Binding a YDG domain with a helical minibinder

This site asks a binder to handle several kinds of chemistry at once: exposed aromatic rings to cover, backbone groups that need hydrogen-bond partners, and charged side chains that are costly to take out of water. The target is a YDG domain-containing protein from Mimiviridae sp. ChoanoV1, and the sequence may represent just one domain. All structures and binding effects described here are computed, and none is measured in a laboratory.

Target sequence: MTTITFSKWSGPDGIEQFIINQTGCKPYSGAGINPRIEKKTTILKSVDNTYYYDDDMSDINNIQYTLFGHNGHQDETEKKFNEPLLNINKTQNIYLYRVRQNGKKTEYIWYGKYEIIDKNVKQHIGKDYNTRNIVVLSLRKIGG

Starting binder, 68 residues: QARLRGLDLAFLNKRAMEEIMDWARGSDDEEDRRLFARFLRAMDSPGPASDDEADALLEELIERYRRQ

In silico complex, binder last:
Amino acid sequence: MTTITFSKWSGPDGIEQFIINQTGCKPYSGAGINPRIEKKTTILKSVDNTYYYDDDMSDINNIQYTLFGHNGHQDETEKKFNEPLLNINKTQNIYLYRVRQNGKKTEYIWYGKYEIIDKNVKQHIGKDYNTRNIVVLSLRKIGG
Amino acid sequence: QARLRGLDLAFLNKRAMEEIMDWARGSDDEEDRRLFARFLRAMDSPGPASDDEADALLEELIERYRRQ
Repeated sequence: MTTITFSKWSGPDGIEQFIINQTGCKPYSGAGINPRIEKKTTILKSVDNTYYYDDDMSDINNIQYTLFGHNGHQDETEKKFNEPLLNINKTQNIYLYRVRQNGKKTEYIWYGKYEIIDKNVKQHIGKDYNTRNIVVLSLRKIGG
Repeated sequence: QARLRGLDLAFLNKRAMEEIMDWARGSDDEEDRRLFARFLRAMDSPGPASDDEADALLEELIERYRRQ
């Protein structure tokens, strides 16, 4: 299994156009969970970060992806971010890319198409030192 | 908040977005709260136009947060 690395977001050789070509959906780079409900598709972004609970992207065939909601409850805002991804009537296609910093250069890494195979709730100590429930999805890669 | 200043949009992870959403929901500025409510409504509606509106509102909220 392989990934494809891009050096920029925009332009004919950037990851944005590649995502459009692969999925038929225009992603928004600011969104970590980016539903396109008319296409029954959600585009997921994982960002390498040294200060917060991060996804586990170390096994391309078995991704651990954290959902929105760091405050321990599924309030209305958290539900609106997560629900399209978890609803088979709204999301039937899941795609994943990764953003990381390499020195002063940004890398945009296309991981491809995934399916949810498990959902776990884990307790985590948040930034305010309160215990929080976070939802973690196990994503299995579907072909190339 | 200082860690988010100047950060490229691509580097906003879900945890950073939680901070922005918490700020927008509880902001003293009524316009921030109104934009947040519009954003949530746009996320509920299907279609390219609603997707475009949701993206634009989110970007505006991010920019307003950065000006804090």

The binder has four helices. The loop after helix 1 runs along target Lys45, helix 2 lies against target Phe68, helix 3 meets target Lys80 and Phe81, and helix 4 covers target Tyr28 and Arg36. Mutations are always in the binder. Each mutant is built from and compared with the current lead, initially the starting design.

The mutant p.Glu18Asp/p.Phe36Met shortens a helix 2 glutamate that rests against target Phe68 and His70 and hydrogen-bonds to the Gly69 backbone. It also replaces a helix 3 ring touching target Thr77. From what the model says, the pair likely diminishes binding greatly. No reliable bound arrangement emerges, so contacts cannot explain the loss. Aspartate may be too short to reach the backbone, but either mutation could be responsible.

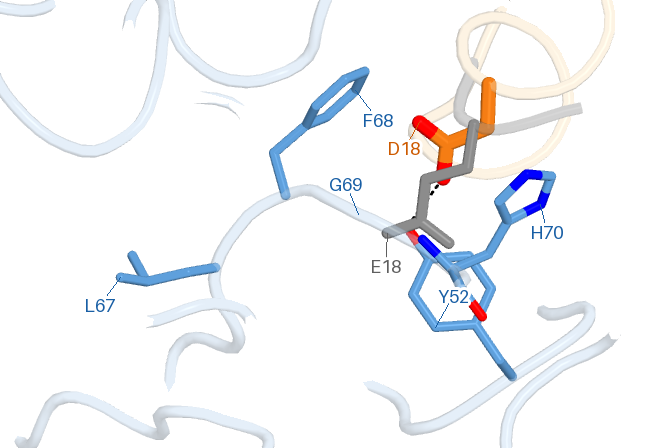
Binder p.Glu18Asp, with the old side chain gray, the new one orange, and target residues including Phe68, Gly69 and His70 blue. In every panel, a dashed line is a polar contact in that particular model; the text follows the consensus of the predictions, so the two can differ.

In p.Arg3Lys/p.Phe11Met, the original helix 1 arginine hydrogen-bonds to target Asn49 and leans on Tyr51, while the loop phenylalanine contacts target Val47, Val99, Arg100, Gln101 and Thr106. If these mutations were made, binding would probably be improved. Binder Lys3 only grazes target Tyr51, and binder Met11 retains target Val47 and Arg100. Elsewhere, binder Met43 reaches target Pro35, and binder Glu59 gains a hydrogen bond to target Tyr28. A flexible methionine may let the binder settle more comfortably, though its effect is not isolated. This mutant becomes the current lead.

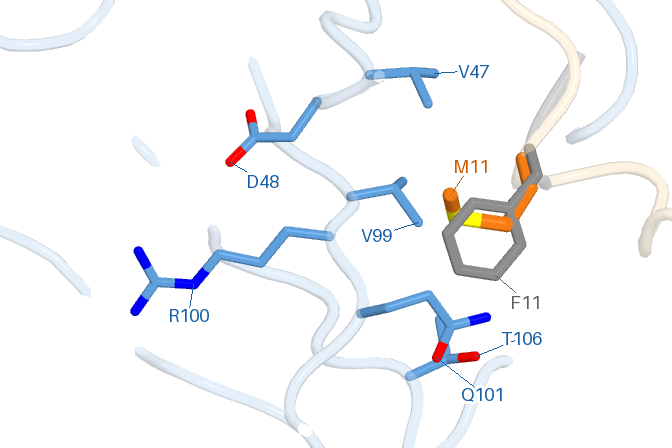
Binder p.Phe11Met near target Val47, Val99, Arg100, Gln101 and Thr106.

The mutant p.Ala10Ser/p.Lys14Tyr alters a loop alanine that touches target Val99 and makes a backbone hydrogen bond to target Lys45. The helix 2 lysine sits among target Ile33 and Tyr65 through Phe68, hydrogen-bonding to Tyr65 and the Thr66 backbone and forming a salt bridge with target Asp55. Were the binder to take on both, the predicted result would be a large loss of binding. The binder cannot be placed with confidence. A rigid ring may not fit where the slender lysine does, and serine may also contribute.

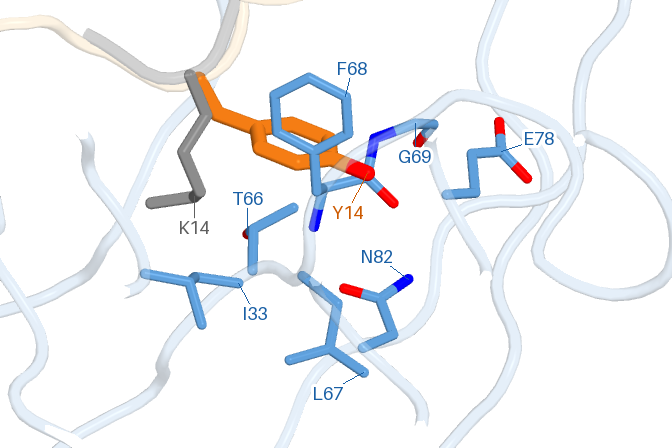
Binder p.Lys14Tyr, laid onto the earlier design's pose, near target Ile33, Thr66, Leu67 and Phe68.

The p.Ala10Leu/p.Glu19Ser mutant changes that same alanine beside target Val99, along with a helix 2 glutamate that has no lasting target contact. The computed verdict is a severely impaired binder. Leucine keeps the backbone bond and reaches target Trp9 and Ser29, while serine finds no partner. The binder shifts, gaining a salt bridge to target Asp54 but losing one to Asp75, plus packing against Phe81 and Pro35. Extra bulk in the loop may be displacing the helices.

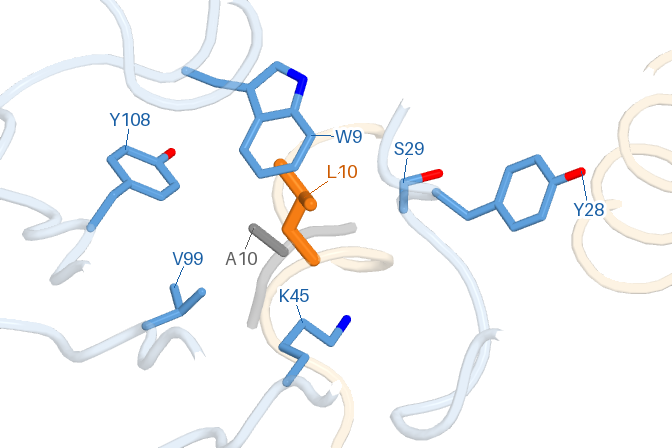
Binder p.Ala10Leu near target Trp9, Ser29, Lys45 and Val99.

The mutant p.Leu12Gly/p.Leu58Phe replaces a loop leucine whose backbone bonds to target Lys45 and a helix 4 leucine lying on target Tyr28. If these mutations are made, the binder is expected to bind far worse. The complex is too uncertain to show new contacts. Glycine could loosen the loop, or phenylalanine could crowd the target's tyrosine.

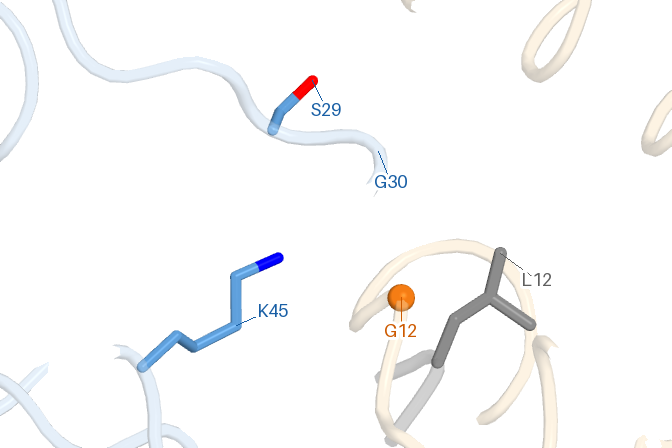
Binder p.Leu12Gly near target Ser29, Gly30 and Lys45.

Both helix 3 residues changed in p.Leu40Val/p.Asp44Gln touch target Lys80, the aspartate forming a salt bridge. On a quick pass, the prediction seems binding-neutral. Valine still meets target Lys80, while glutamine gives up the salt bridge and makes a backbone hydrogen bond with target Lys90. Exposed charge pairs often contribute little because water competes for them, which may explain the tolerance. Neither mutation is kept.

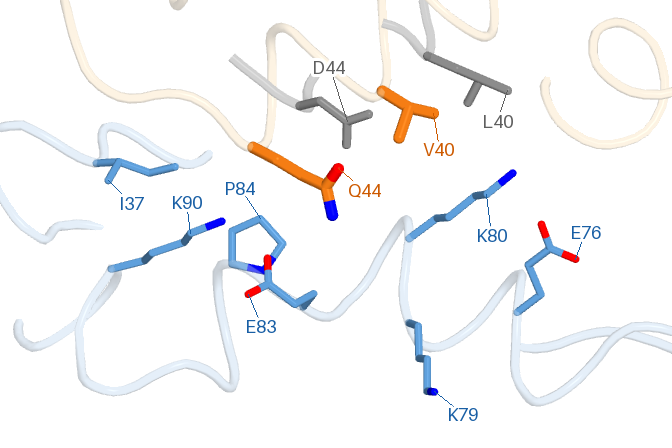
Binder p.Leu40Val/p.Asp44Gln near target Lys79, Lys80, Glu83 and Lys90.

In p.Ala10Lys/p.Arg15His, the alanine by target Lys45 and Val99 changes together with a helix 2 arginine that bonds to the target Leu67 backbone, close to the like charge of target Arg132. From what the model says, this likely weakens binding sharply. Lysine extends to target Trp9, Ser29 and Tyr108, and histidine meets target Tyr52 and His70 and hydrogen-bonds to Asp54. The bonds to target Leu67 and Tyr28 and the salt bridge to target Asp75 disappear. Any relief of charge repulsion apparently fails to cover the cost.

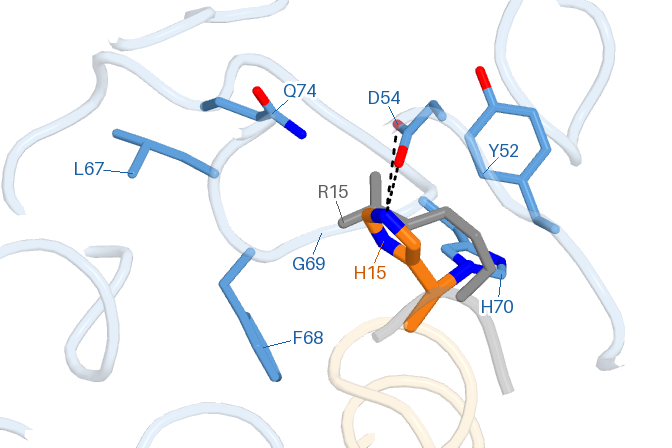
Binder p.Arg15His near target Tyr52, Asp54, Leu67 and His70.

The mutant p.Lys14Ala/p.Glu59Arg trims the lysine nestled against target Ile33 and Tyr65 through Phe68, and reverses the charge of a helix 4 residue bonded to target Tyr28. If both were made, predicted binding would probably be badly compromised. Alanine merely brushes target Phe68, and arginine holds no stable contact. Packing and hydrogen bonds vanish at both sites, so both may contribute.

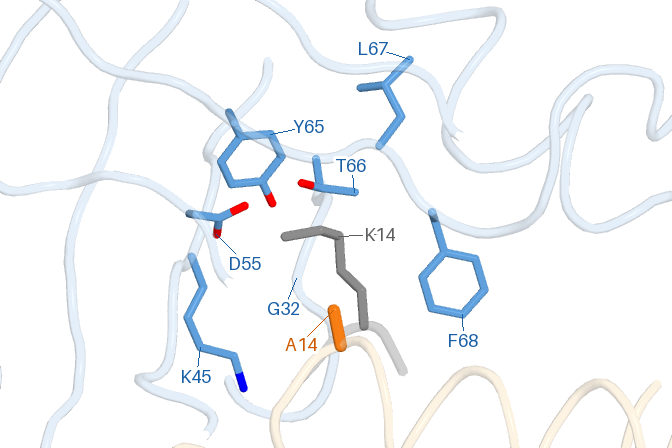
Binder p.Lys14Ala near target Asp55, Tyr65, Thr66 and Phe68.

With p.Arg15Ala/p.Leu40Ile, the residues replaced are the arginine bonded to the target Leu67 backbone and the leucine against target Lys80. Were the binder to adopt these, the modelled result would be a steep loss of binding. Alanine touches target Tyr51, isoleucine scarcely reaches target Lys80, and binder Lys14 loses its packing against target Tyr65 and Thr66. Since the mutant with valine at binder position 40 is tolerated, the missing arginine bond is the likelier cause, though unproven.

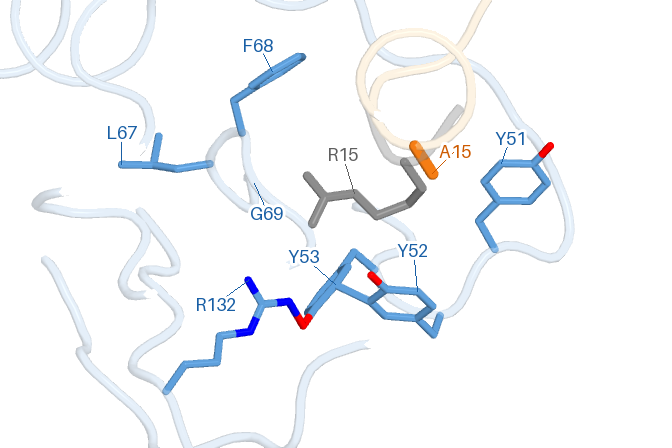
Binder p.Arg15Ala near target Tyr51, Leu67 and Arg132.

The mutant p.Asn13Arg/p.Glu19Gln changes a loop asparagine lying against target Val47 and Asn49 and neutralizes a glutamate with no regular partner. The predicted verdict is a greatly impaired binder. Arginine retains target Val47 and bonds to the Asp48 backbone, while glutamine skims target His70. The binder moves, and its Lys14 no longer fits closely against target Tyr65 and Thr66. Accommodating the long arginine may unseat the start of helix 2.

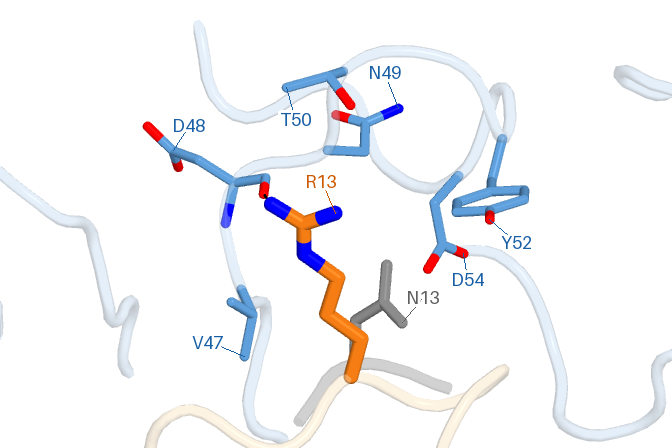
Binder p.Asn13Arg near target Val47, Asp48 and Asn49.

In p.Lys3Tyr/p.Lys14Asn, one outgoing lysine hardly contacts target Tyr51. The other lies against target Ile33 and Phe68, bonds to target Tyr65 and Thr66, and pairs with target Asp55. If these mutations are made, the binder is predicted to bind better. Tyrosine only grazes target Asn49. Asparagine loses the salt bridge but keeps the packing against target Ile33 and Phe68 and the hydrogen bonds to Tyr65 and the Thr66 backbone. Binder Glu18 also settles against target His70. A neutral amide may satisfy this site without the cost of burying a charge, although the tyrosine could share the credit. This mutant becomes the current lead, with Met11 retained.

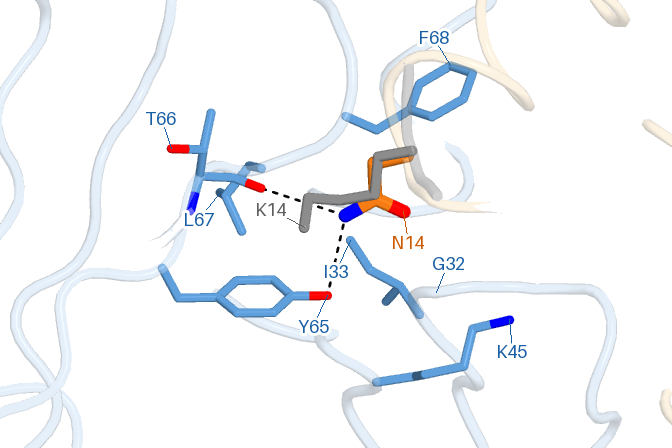
Binder p.Lys14Asn near target Ile33, Tyr65, Thr66 and Phe68.

The mutant p.Ala10Phe/p.Glu59Val replaces the alanine whose backbone bonds to target Lys45 and the glutamate bonded to target Tyr28. At a glance, it seems to hurt predicted binding badly. Phenylalanine reaches target Trp9, Ser29 and Tyr108 but loses the backbone bond, and valine leaves target Tyr28 for a faint contact with Ser29. The salt bridge from binder Asp55 to target Arg36 also breaks. New hydrophobic contact appears a poor exchange for these polar links.

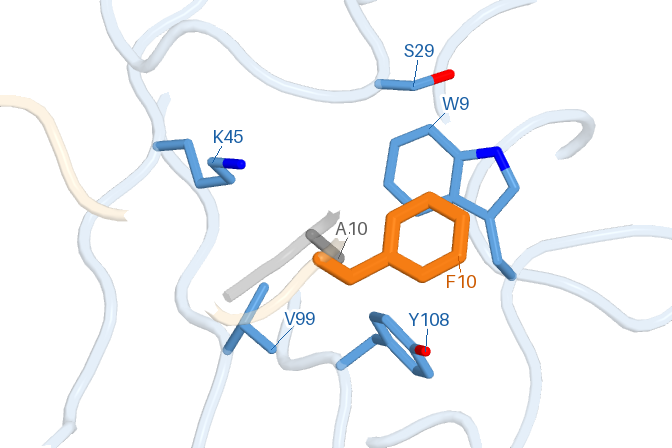
Binder p.Ala10Phe near target Trp9, Ser29, Lys45 and Tyr108.

The mutant p.Asp22Leu/p.Asp55Pro removes a helix 2 aspartate at the fringe of target Asn71 and Gln74, and a helix 4 aspartate that touches target Tyr28 and pairs with Arg36. By the model's account, this likely reduces binding greatly. Leucine has no persistent contact, and proline keeps target Tyr28 but cannot form the salt bridge. Lacking an amide hydrogen, proline may also distort the helix.

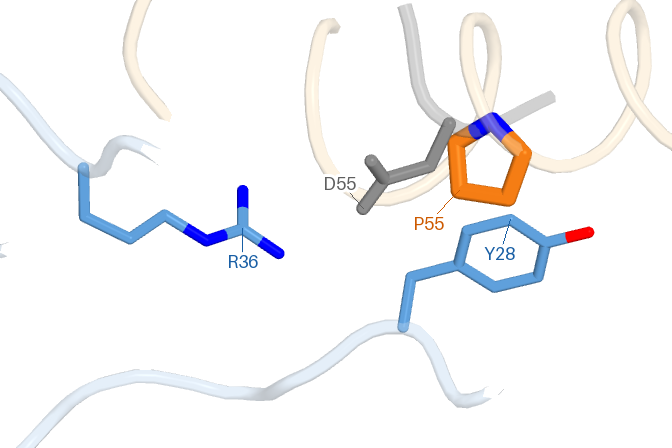
Binder p.Asp55Pro near target Tyr28 and Arg36.

In p.Asp22Leu/p.Asp28Pro, the same mutation near target Asn71 and Gln74 accompanies one at a loop aspartate with no stable target contact. If these were made, modelled binding would probably be about unchanged. Leucine brushes target Gln74, and proline stays unengaged. This suggests that p.Asp55Pro drives the preceding loss. The current lead stands.

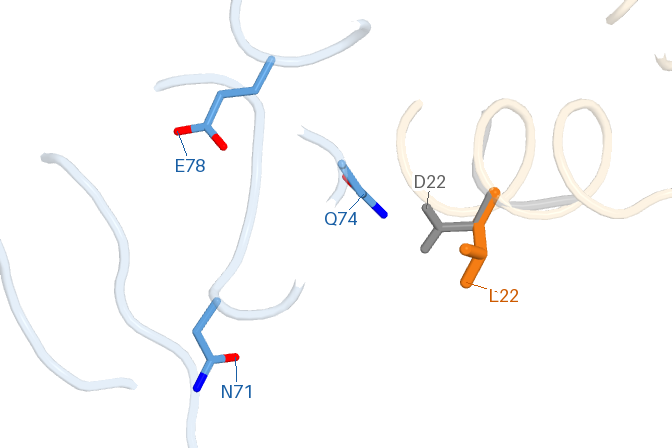
Binder p.Asp22Leu near target Asn71, Gln74 and Glu78.

The mutant p.Asp8Asn/p.Asp55Tyr changes an unengaged loop aspartate and the aspartate that meets target Tyr28 and Arg36. Were the binder to take these on, the expected result would be a major loss of binding. No trustworthy placement is available to inspect. As with proline at binder position 55, losing the acid opposite target Arg36 is a plausible cause, though the loop mutation cannot be excluded.

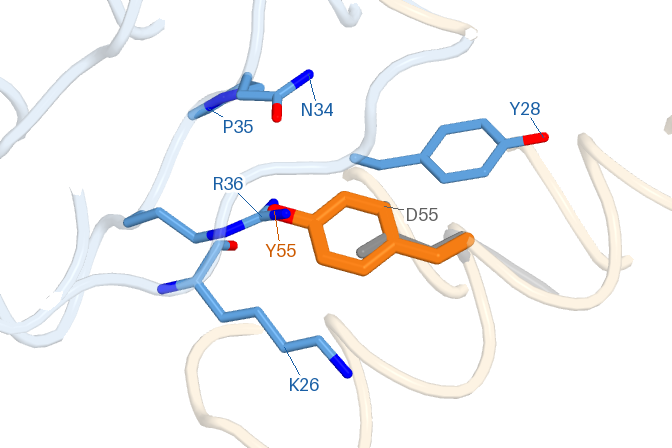
Binder p.Asp55Tyr, laid onto the earlier design's pose, near target Tyr28, Pro35 and Arg36.

The p.Leu9Phe/p.Met17Phe mutant enlarges a loop leucine, whose backbone bonds to target Lys45, and a helix 2 methionine resting on target Phe68. The modelled verdict is a much weaker binder. Binder Phe17 keeps that contact and adds target Gly30, Ala31 and Gly32. Binder Phe9 loses the backbone bond and only skims target Tyr28 through Gly30 and Lys45. The rings may crowd the same stretch of target and lift the loop.

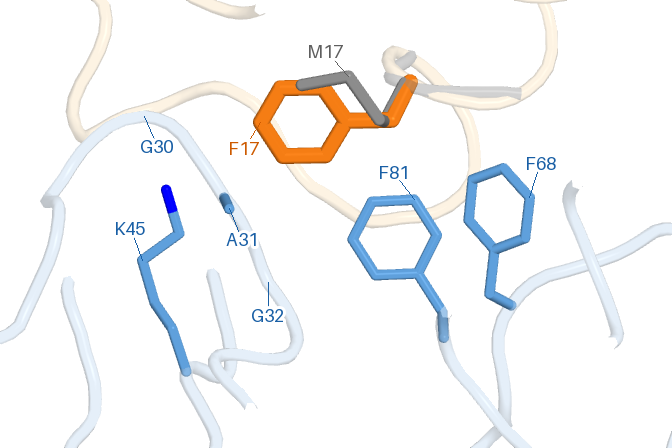
Binder p.Met17Phe near target Gly30, Ala31, Gly32 and Phe68.

In p.Ala10Pro/p.Asn13Glu, the alanine bonded to target Lys45 changes along with the asparagine that touches target Val47 and hydrogen-bonds to Asn49. If these mutations are made, the binder is predicted to bind far worse. Proline preserves the backbone bond and meets target Ser29 and Tyr108, while glutamate moves to target Thr50. Hydrogen bonds from helix 2 to target Leu67 and Tyr51 are lost, suggesting that a reshaped loop disturbs the helix that follows.

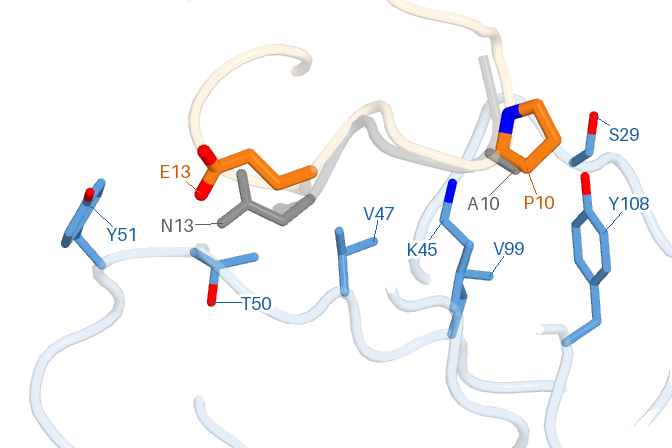
Binder p.Ala10Pro/p.Asn13Glu near target Ser29, Lys45, Val47, Thr50 and Tyr108.

The mutant p.Arg25Glu/p.Gly47Ile replaces a helix 2 arginine in light contact with target Gln74 and Thr77, and a loop glycine just reaching target Glu38. On a quick reading, it seems to hurt predicted binding, though less than the other losses. Neither new residue engages the target. Packing against target Phe81 grows, but binder Met43 and Asp44 let go of target Lys80. The charge reversal or a stiffer loop may reposition helix 3. Neither mutation is kept.

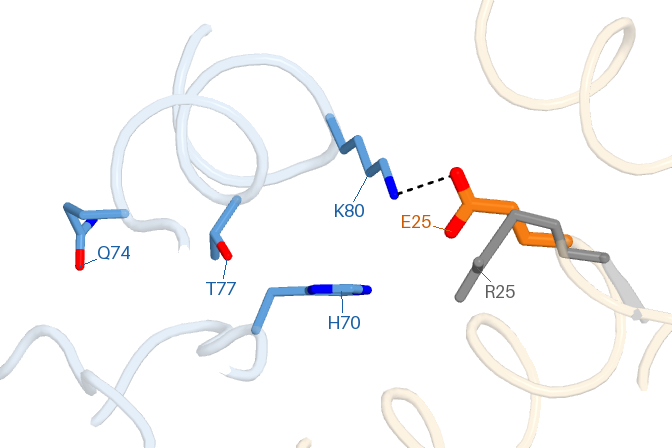
Binder p.Arg25Glu near target His70, Gln74, Thr77 and Lys80.

The best design overall is p.Arg3Tyr/p.Phe11Met/p.Lys14Asn relative to the start. It is predicted to bind far better than the starting binder, and its interface is modelled with confidence.

Final binder: QAYLRGLDLAMLNNRAMEEIMDWARGSDDEEDRRLFARFLRAMDSPGPASDDEADALLEELIERYRRQ

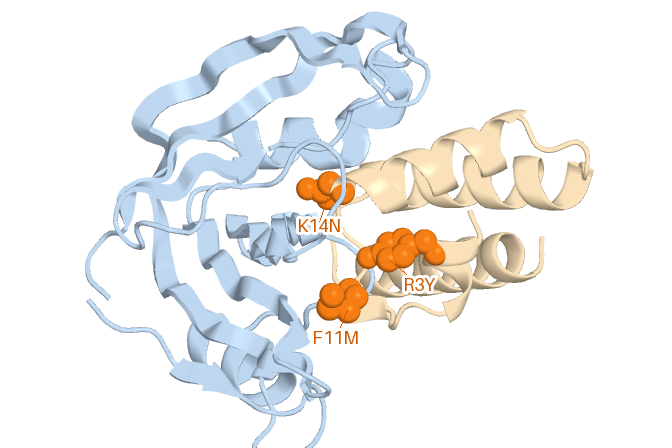
The whole final complex, with the target pale blue, the binder pale orange, and side chains that differ from the start as orange spheres.

Because the mutations come in pairs, preferences at single positions remain inferences. The predictions favor a binder loop whose backbone at Leu9, Ala10 and Leu12 hydrogen-bonds to target Lys45, with binder Met11 and Asn13 against target Val47. Alanine is the safest choice at binder position 10: serine, leucine, lysine, phenylalanine and proline all accompany large predicted losses, even when they add contacts.

In helix 2, the predictions favor a compact, neutral hydrogen-bonding side chain at position 14, with asparagine serving target Tyr65 and Thr66, and disfavor the mutants carrying alanine or tyrosine there. They also favor keeping binder Arg15 and Glu18, which are long enough to reach the target backbone from Leu67 to Asn71. Hydrophobic side chains cover the target's rings: binder Met17 and Met21 on target Phe68, and binder Phe39 and Met43 on target Phe81. In helix 4, the favored arrangement has an acid at position 55 facing target Arg36, with binder Leu58 and Glu59 against target Tyr28.

Binder positions 3, 22, 28, 40 and 44 appear to allow some variation. The predictions argue against added bulk at binder positions 9, 10 and 13, glycine at 12, shorter side chains at 15 and 18, and removal of the acids at 55 and 59.